User: The target is a carrier domain-containing protein from Roseobacteraceae.

Target sequence: MNETQVYTKLYDVFDEFFGLEQSEVVPELTADQVDGWDSLNHIRLMLKIQSEFGVKFSSGQISSLQNVGELANILVAKT

Starting antibody Fv, numbered sequentially along each chain: VH: QVQLQESGAEVMKPGASVKISCKATGYSVSDRAMEWMKQRPGGGLEYIGEIRLRRGSIYYNEKFKGKATFTADTSSNTAYMQLSSLTSEDSAVYYCARWEKQEQYWGQGTTLTVSS VL: DIELTQSPATLSVTPGDSVSLSCRASQSVYFHLHWYQQKSHEPPRLLIKYAETRASGIPSRFSGSGSGTDFTLSINSVETEDFGMYFCGQNYGRSVTFGGGTKLEIK

A model of the two together, with the target as the first chain:
């Protein structure tokens, strides 16, 4: 998938989990900017993304993710 | 199918207030943000702001704070924008719009004419 | 505010010509840049979403490219129905702004 296709799928996931509008899902977006994006929901989010994209993340990738841009880069590489 | 139906054209005097409606069909007004735009003669588009019923929040472009007020009524599936203290600078076409499944839908526009 | 500057202001072309319209942002909007067509007395119509993806029902002669600050809308072999106004718009973060528009007119 290219980057735009990845973000298009991420918009639905972030809306479902956090109620975000598409305009809010930008590469610089971090967990501490989003109400409800705590460590439990981070794990749930990453599992949902694995299912939606058909990918697997390492535990290092899950724990070290700093923003949505890094997530999108990983997803482009794995798809 | 998503449709946004706006209220009819308005002719108002300076100093009055007007309330423009945007009725949604196909989707709930509470599911996504409803955006409002202004287009003056000559074609320029300006973002007025949005109401986000799902998050219980309202955002106004700084230029429109004190001018525009957003509300919504979930029972009628209708969003509203009130414009206060009208001047000739408020004469424009006003649109409601929303993003749904990465497509953007626009109302047909409401023409407001403010004349003395 | 993120300013969007469109150029040229007017393009005069013959049907069958291919054209490119420019939109430049004052700071990066990544790919949160959309292109709209507007004909007289109609609302804007979404043509290209997220810099390069055609909206539903848009003919393949329309394409978009760019990211960050420089964006292009291309129309391959202009048809008579394509004449009208073209706007870029961005919604990066909590900012929403539009360009001043490019008028595509018959030569």

Model: None of these binders has been made or tested, so all structures and binding effects are predictions.

User: What happens with VH Q102H and VL H32L?

Model: The design ranks lower, so the starting Fv remains the current lead. Originally, VH Gln102 lies against target Thr8 and Tyr11 and hydrogen-bonds to Asp12, while VL His32 meets target Tyr11 and bonds to the Val25 backbone. Leucine cannot make that side-chain bond, but the new design has no reliable placement, leaving its contacts unknown.

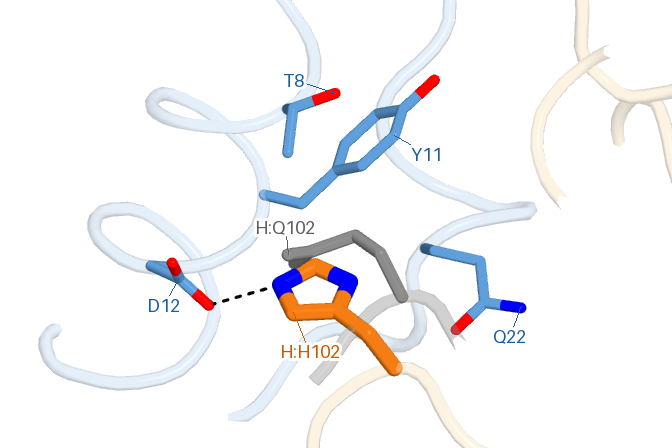
VH Q102H (old side chain gray, new orange) is shown with target Thr8, Tyr11, Asp12 and Gln22 (blue). In every panel, a dashed line is a polar contact in that particular model; the text follows the consensus of the predictions, so the two can differ.

User: What about VH R52Y with VL Y50M?

Model: This pair is predicted to strengthen binding greatly, and the design becomes the current lead. In CDR-H2, VH Tyr52 keeps arginine's contact with target Glu21 and adds a hydrogen bond to the Gly19 backbone. VL Met50 still meets target Tyr11 and trades a hydrogen bond to Gln22 for packing.

Nearby, VL His32 gains a bond to the target Gln22 backbone, and target Glu21 gains a salt bridge to VL Arg94 while losing its bond to the VH Ala33 backbone. A better fit around this target stretch may explain the gain, though neither change can be credited alone.

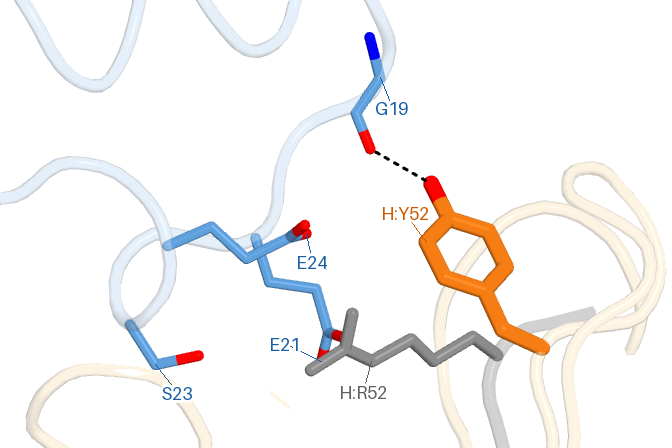
VH R52Y is shown with target Gly19, Glu21, Ser23 and Glu24.

User: How do VH R32L and VL Y92F fare?

Model: They rank lower and are dropped. VH Leu32 loses arginine's salt bridge to target Asp15. VL Phe92 stays against target Val26 but loses Pro27 and, lacking a hydroxyl, the hydrogen bond to Glu28. Both acidic residues probably prefer a polar partner.

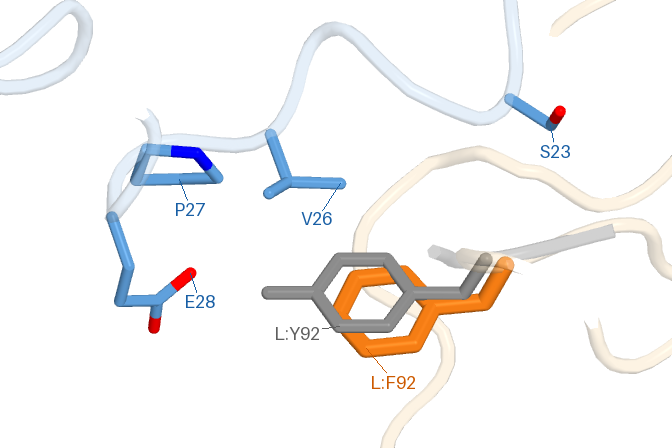
VL Y92F appears with target Val26, Pro27 and Glu28.

User: And VH R32N with VL Y30R?

Model: Binding is predicted to weaken. The short, neutral VH Asn32 only grazes target Asp15. VL Arg30 forms a salt bridge with target Glu3 and still meets Pro27, but gives up tyrosine's contact with Tyr7. The new charge pair apparently cannot repay these losses.

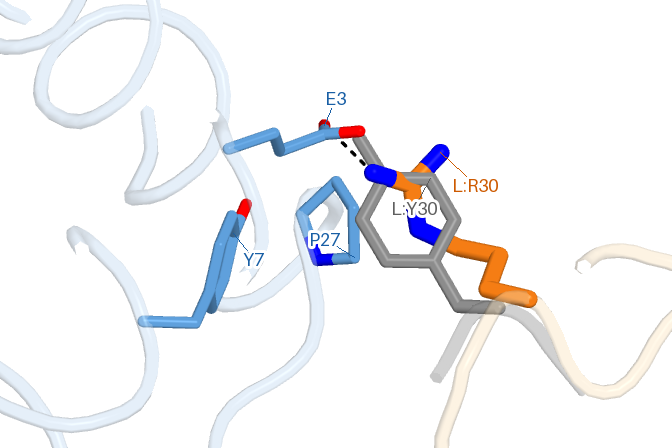
VL Y30R appears with target Glu3, Tyr7 and Pro27.

User: What do VL F31L and G93Q do?

Model: They rank higher, and both enter the current lead. In CDR-L1, VL Leu31 touches only target Thr4, where phenylalanine also reaches Glu3 and Tyr7. In CDR-L3, VL Gln93 preserves the backbone-to-backbone hydrogen bond with target Ser23 and adds packing against Val26. Giving that position a side chain may outweigh losing the ring.

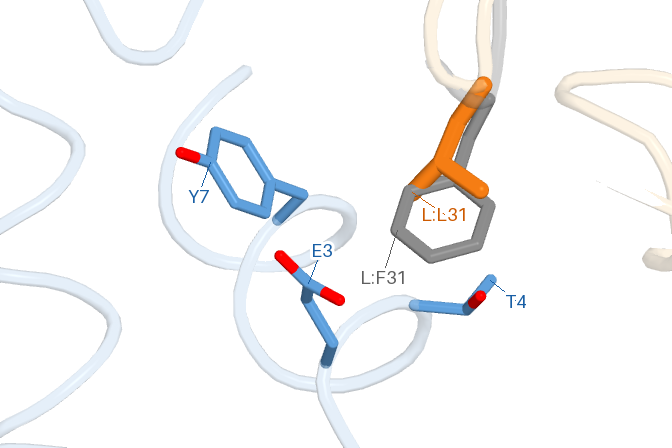
VL F31L is shown with target Glu3, Thr4 and Tyr7.

User: What about VL Y30R with N91T?

Model: This design ranks far lower. In the current lead, VL Tyr30 hydrogen-bonds to target Glu3 and rests against Tyr7 and Pro27, while VL Asn91 meets target Ser23. The altered complex is too uncertain to show what replaces those contacts.

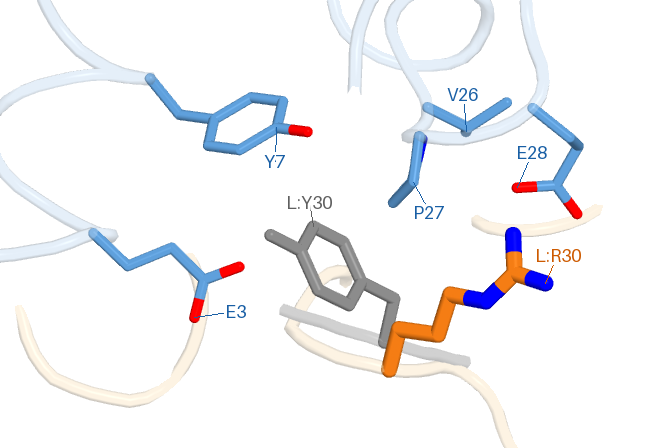
VL Y30R, laid onto the earlier design's pose, is shown with target Glu3, Tyr7 and Pro27.

User: And VL Y30I with H32M?

Model: A large weakening of binding is predicted. The changes remove the VL Tyr30 ring and VL His32, which bonds to the backbone of target Gln22 and Val25. No dependable pose emerges, but methionine is a poor chemical substitute for that hydrogen bonding.

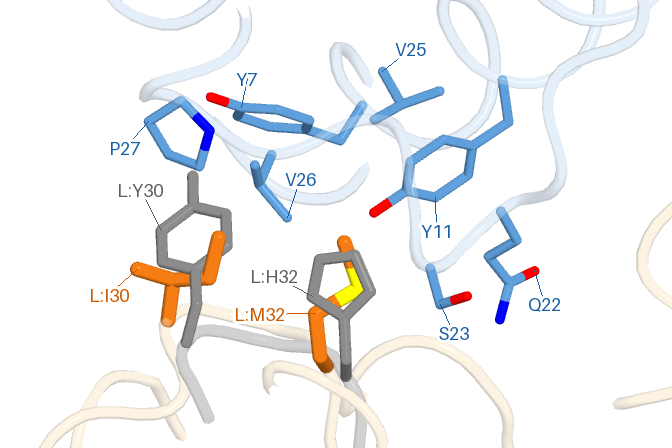
VL H32M and Y30I appear with target Tyr7, Gln22, Val25 and Pro27.

User: How does VH W99Q with VL H32G compare?

Model: It ranks far below the current lead. VH Trp99 normally rests against target Gln22, and glycine removes the whole VL His32 side chain from beside target Ser23 and Val26. Losing both rings plausibly leaves this stretch unsupported, although the new arrangement is unresolved.

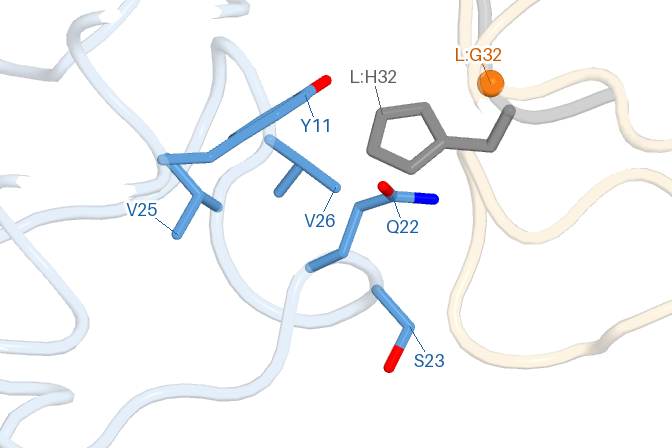
VL H32G is drawn with target Gln22, Ser23, Val25 and Val26.

User: What follows from VH A33R and VL Q93H?

Model: They are predicted to weaken binding sharply. VH Arg33 forms salt bridges with target Glu21 and Glu24, where alanine hardly makes contact. However, VH Tyr52 loses target Gly19 and Glu21, perhaps crowded out. VL His93 meets target Val26 and Glu28 but lacks the backbone bond to Ser23. Extra salt bridges seem a poor trade for these contacts.

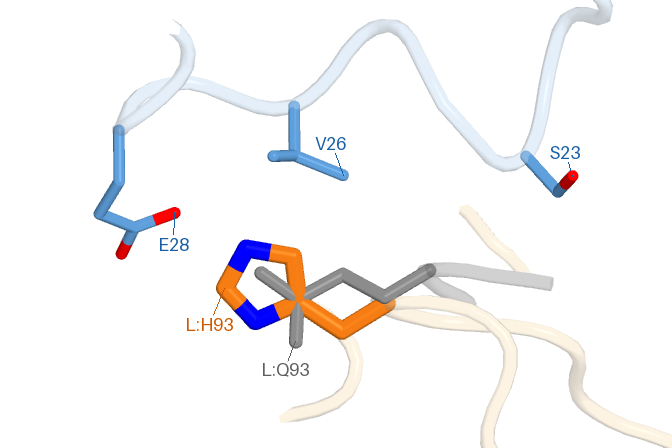
VL Q93H is shown with target Ser23, Val26 and Glu28.

User: What about VL L31S and M50I?

Model: The pair ranks much lower. VL Ser31 adds a hydrogen bond to its contact with target Thr4, and VL Ile50 meets target Tyr11 as methionine does. Elsewhere, VL His32 gains bonds, while VL Tyr30 loses its bond to target Glu3. These mixed shifts do not explain so large a drop.

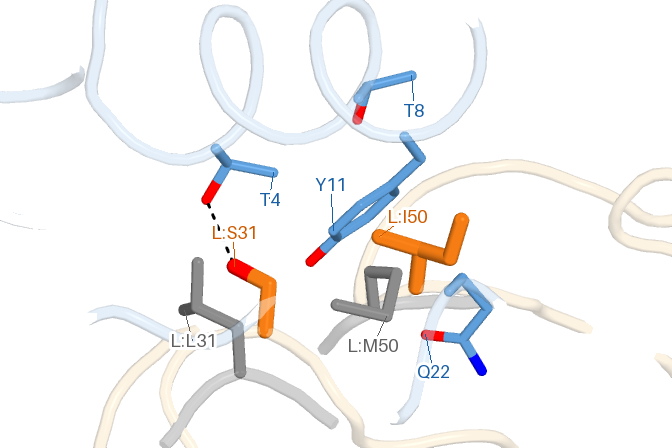
VL M50I and L31S appear with target Thr4, Thr8, Tyr11 and Gln22.

User: And VH Y52R with VL L31P?

Model: Predicted binding weakens greatly. VH Arg52 keeps the bond to target Gly19 and even adds a salt bridge to Glu21. VL Pro31 meets target Tyr7 instead of Thr4, while neighboring VL Tyr30 loses target Tyr7 and switches its hydrogen bond from Glu3 to Thr4. Proline's rigid backbone may be distorting CDR-L1.

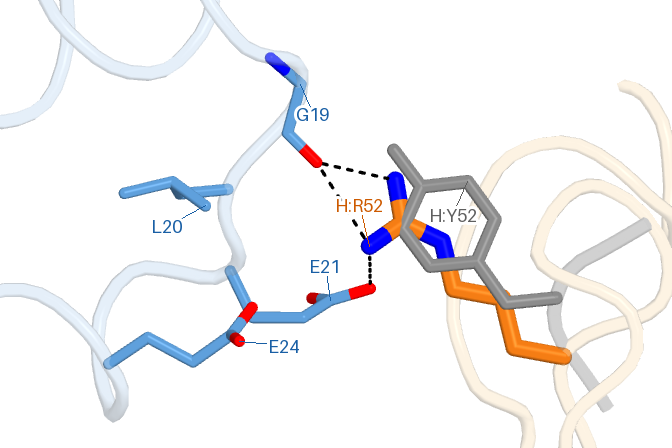
VH Y52R is drawn with target Gly19, Leu20, Glu21 and Glu24.

User: How do VL Y92R and R94Q fare?

Model: They rank far lower. VL Arg92 retains target Val26 and turns the Glu28 hydrogen bond into a salt bridge. VL Gln94 gives up salt bridges to target Glu21 and Glu24. Between them, VL Gln93 loses target Ser23 and Val26, suggesting that CDR-L3 as a whole sits less well.

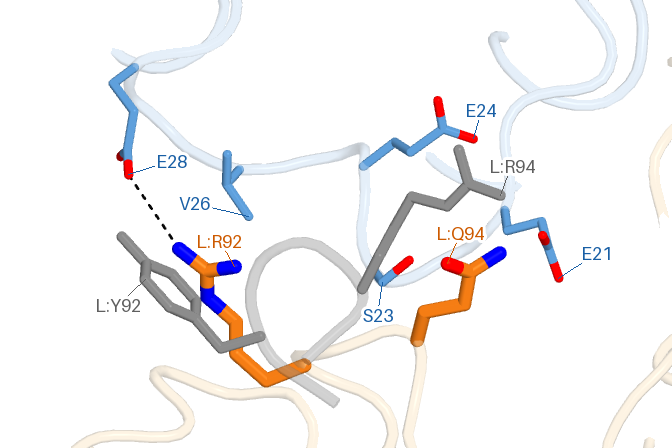
VL Y92R and R94Q appear with target Glu21, Glu24, Val26 and Glu28.

User: What do VH E50D and Y52A do?

Model: They are predicted to weaken binding. Shortening VH Glu50 draws its negative charge away from target Glu21, which should help. But VH Ala52 cannot reach target Gly19 or Glu21, and VL Arg94 loses its salt bridges too. The missing tyrosine may cost more than the eased repulsion returns.

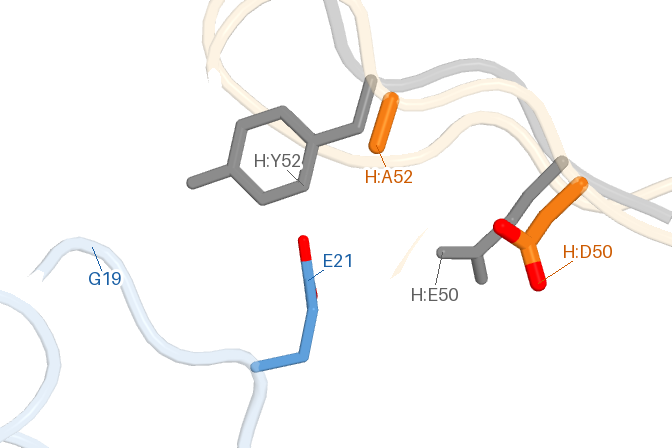
VH Y52A and E50D are shown with target Gly19 and Glu21.

User: What about VL Y30F with R94G?

Model: This design ranks higher and takes over as the current lead. VL Phe30 loses the hydrogen bond to target Glu3 but still covers Glu3, Tyr7 and Pro27, suggesting that the ring matters more than the hydroxyl. VL Gly94 only brushes target Ser23, so arginine's salt bridges appear dispensable here. The contacts alone do not explain the gain.

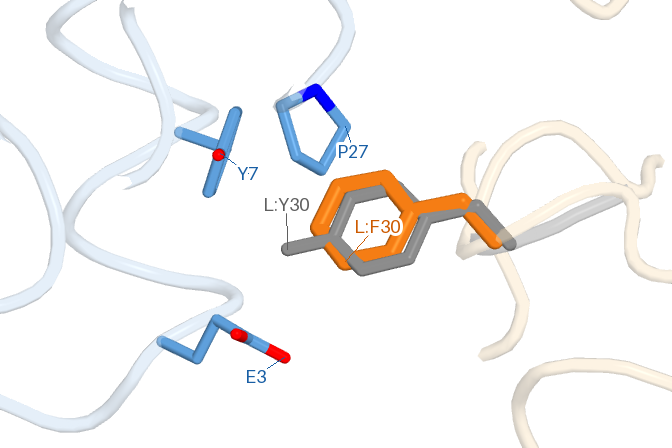
VL Y30F is drawn with target Glu3, Tyr7 and Pro27.

User: And VL L31V with H32L?

Model: Together they rank far lower. VL Val31 no longer reaches target Thr4. VL Leu32 keeps target Ser23 but loses Val26 and histidine's bonds to the Gln22 and Val25 backbone. Placing a nonpolar side chain by those polar groups is probably costly.

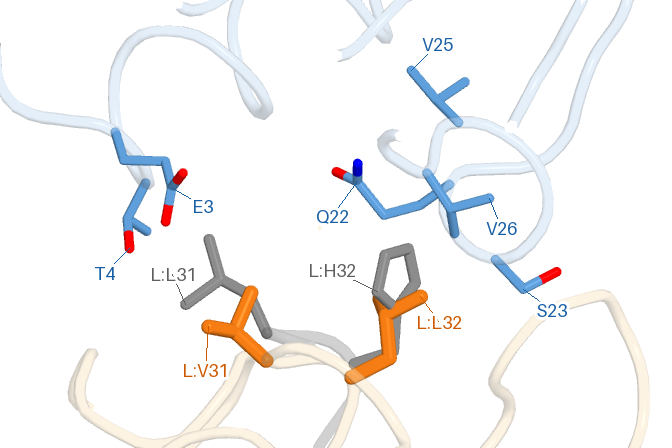
VL H32L and L31V appear with target Thr4, Gln22, Ser23 and Val25.

User: How does VH Y52N with VL M50Y compare?

Model: It is predicted to weaken binding greatly. VH Asn52 hydrogen-bonds to target Glu21, but the ring's packing disappears, as do the bonds from VH positions 52 and 55 to the target Gly19 backbone. VL Tyr50 lies against target Tyr11 and Gln22, more contact than methionine now makes, yet apparently cannot compensate.

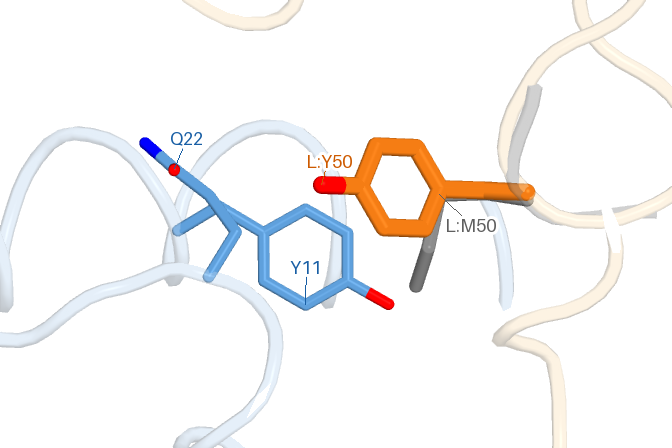
VL M50Y is shown with target Tyr11 and Gln22.

User: What if VL M50Y comes with L31V?

Model: That ranks lower than the current lead. VL Tyr50 again meets target Tyr11 and Gln22, while VL Val31 loses target Thr4 and only skims Tyr11. The milder drop hints that VL H32L and VH Y52N drive much of the loss in the previous two designs.

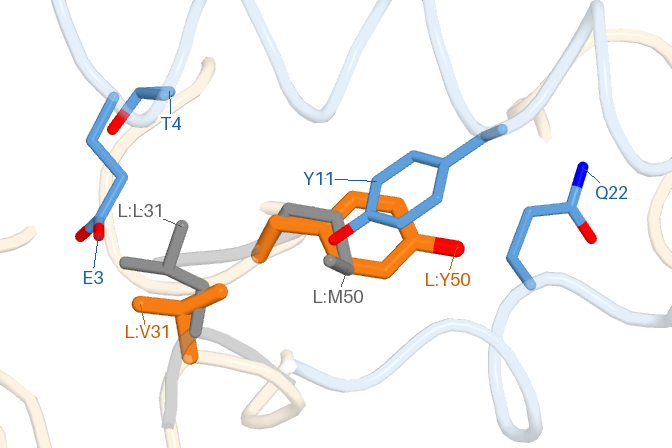
VL M50Y and L31V are drawn with target Thr4, Tyr11 and Gln22.

User: What about VL Y92H and Q93D?

Model: The design ranks much lower. VL His92 keeps target Val26 but loses the Glu28 bond. VL Asp93 keeps the backbone bond to target Ser23 but leaves Val26, and its charge may be unwelcome on this acidic surface. VH Tyr52 also loses its bond to target Gly19.

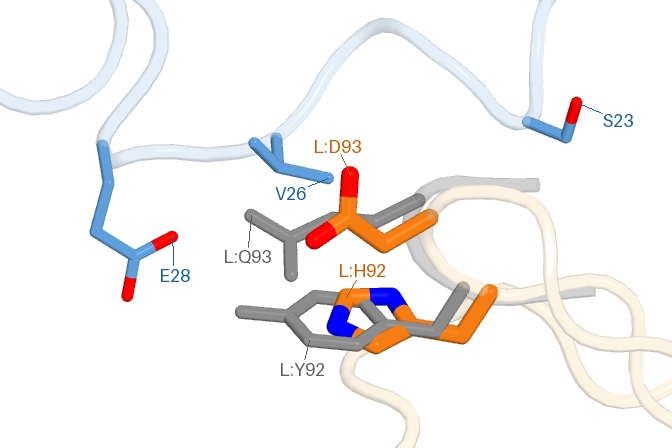
VL Y92H and Q93D appear with target Ser23, Val26 and Glu28.

User: Which design is best overall?

Model: The current lead, carrying VH R52Y and VL Y30F, F31L, Y50M, G93Q and R94G, ranks far higher than the start and has a confidently predicted interface.

Its sequence: VH: QVQLQESGAEVMKPGASVKISCKATGYSVSDRAMEWMKQRPGGGLEYIGEIYLRRGSIYYNEKFKGKATFTADTSSNTAYMQLSSLTSEDSAVYYCARWEKQEQYWGQGTTLTVSS VL: DIELTQSPATLSVTPGDSVSLSCRASQSVFLHLHWYQQKSHEPPRLLIKMAETRASGIPSRFSGSGSGTDFTLSINSVETEDFGMYFCGQNYQGSVTFGGGTKLEIK

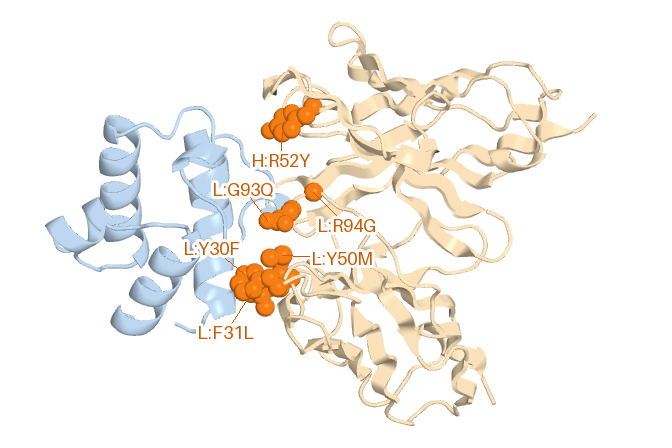
The final complex shows the target in pale blue, the binder in pale orange and side chains that differ from the start as orange spheres.

User: What does this target want from a binder?

Model: The predictions favor hydrogen bonds to the target backbone from Gly19 to Val25, supported by packing. VH Tyr52 and Arg55 bond to target Gly19, VL His32 to target Gln22 and Val25, and the VL Gln93 backbone to target Ser23. They also favor an aromatic ring at VL 30 over target Tyr7 and Pro27, leucine at VL 31 against target Thr4, methionine at VL 50, and tyrosine at VL 92 for target Val26 and Glu28.

The best design keeps polar partners for other acidic residues: VH Arg32 for target Asp15, VH Arg55 for target Glu24, and VH Gln102 for target Asp12. Yet every design that introduces an arginine ranks lower, and a small glycine serves at VL 94.

Because the changes come in pairs, each preference is an inference. With that limit, the predictions argue against replacing VL His32, VL Tyr92 or VH Tyr52, shortening VL Leu31, or adding salt bridges at the expense of ring packing and backbone hydrogen bonds.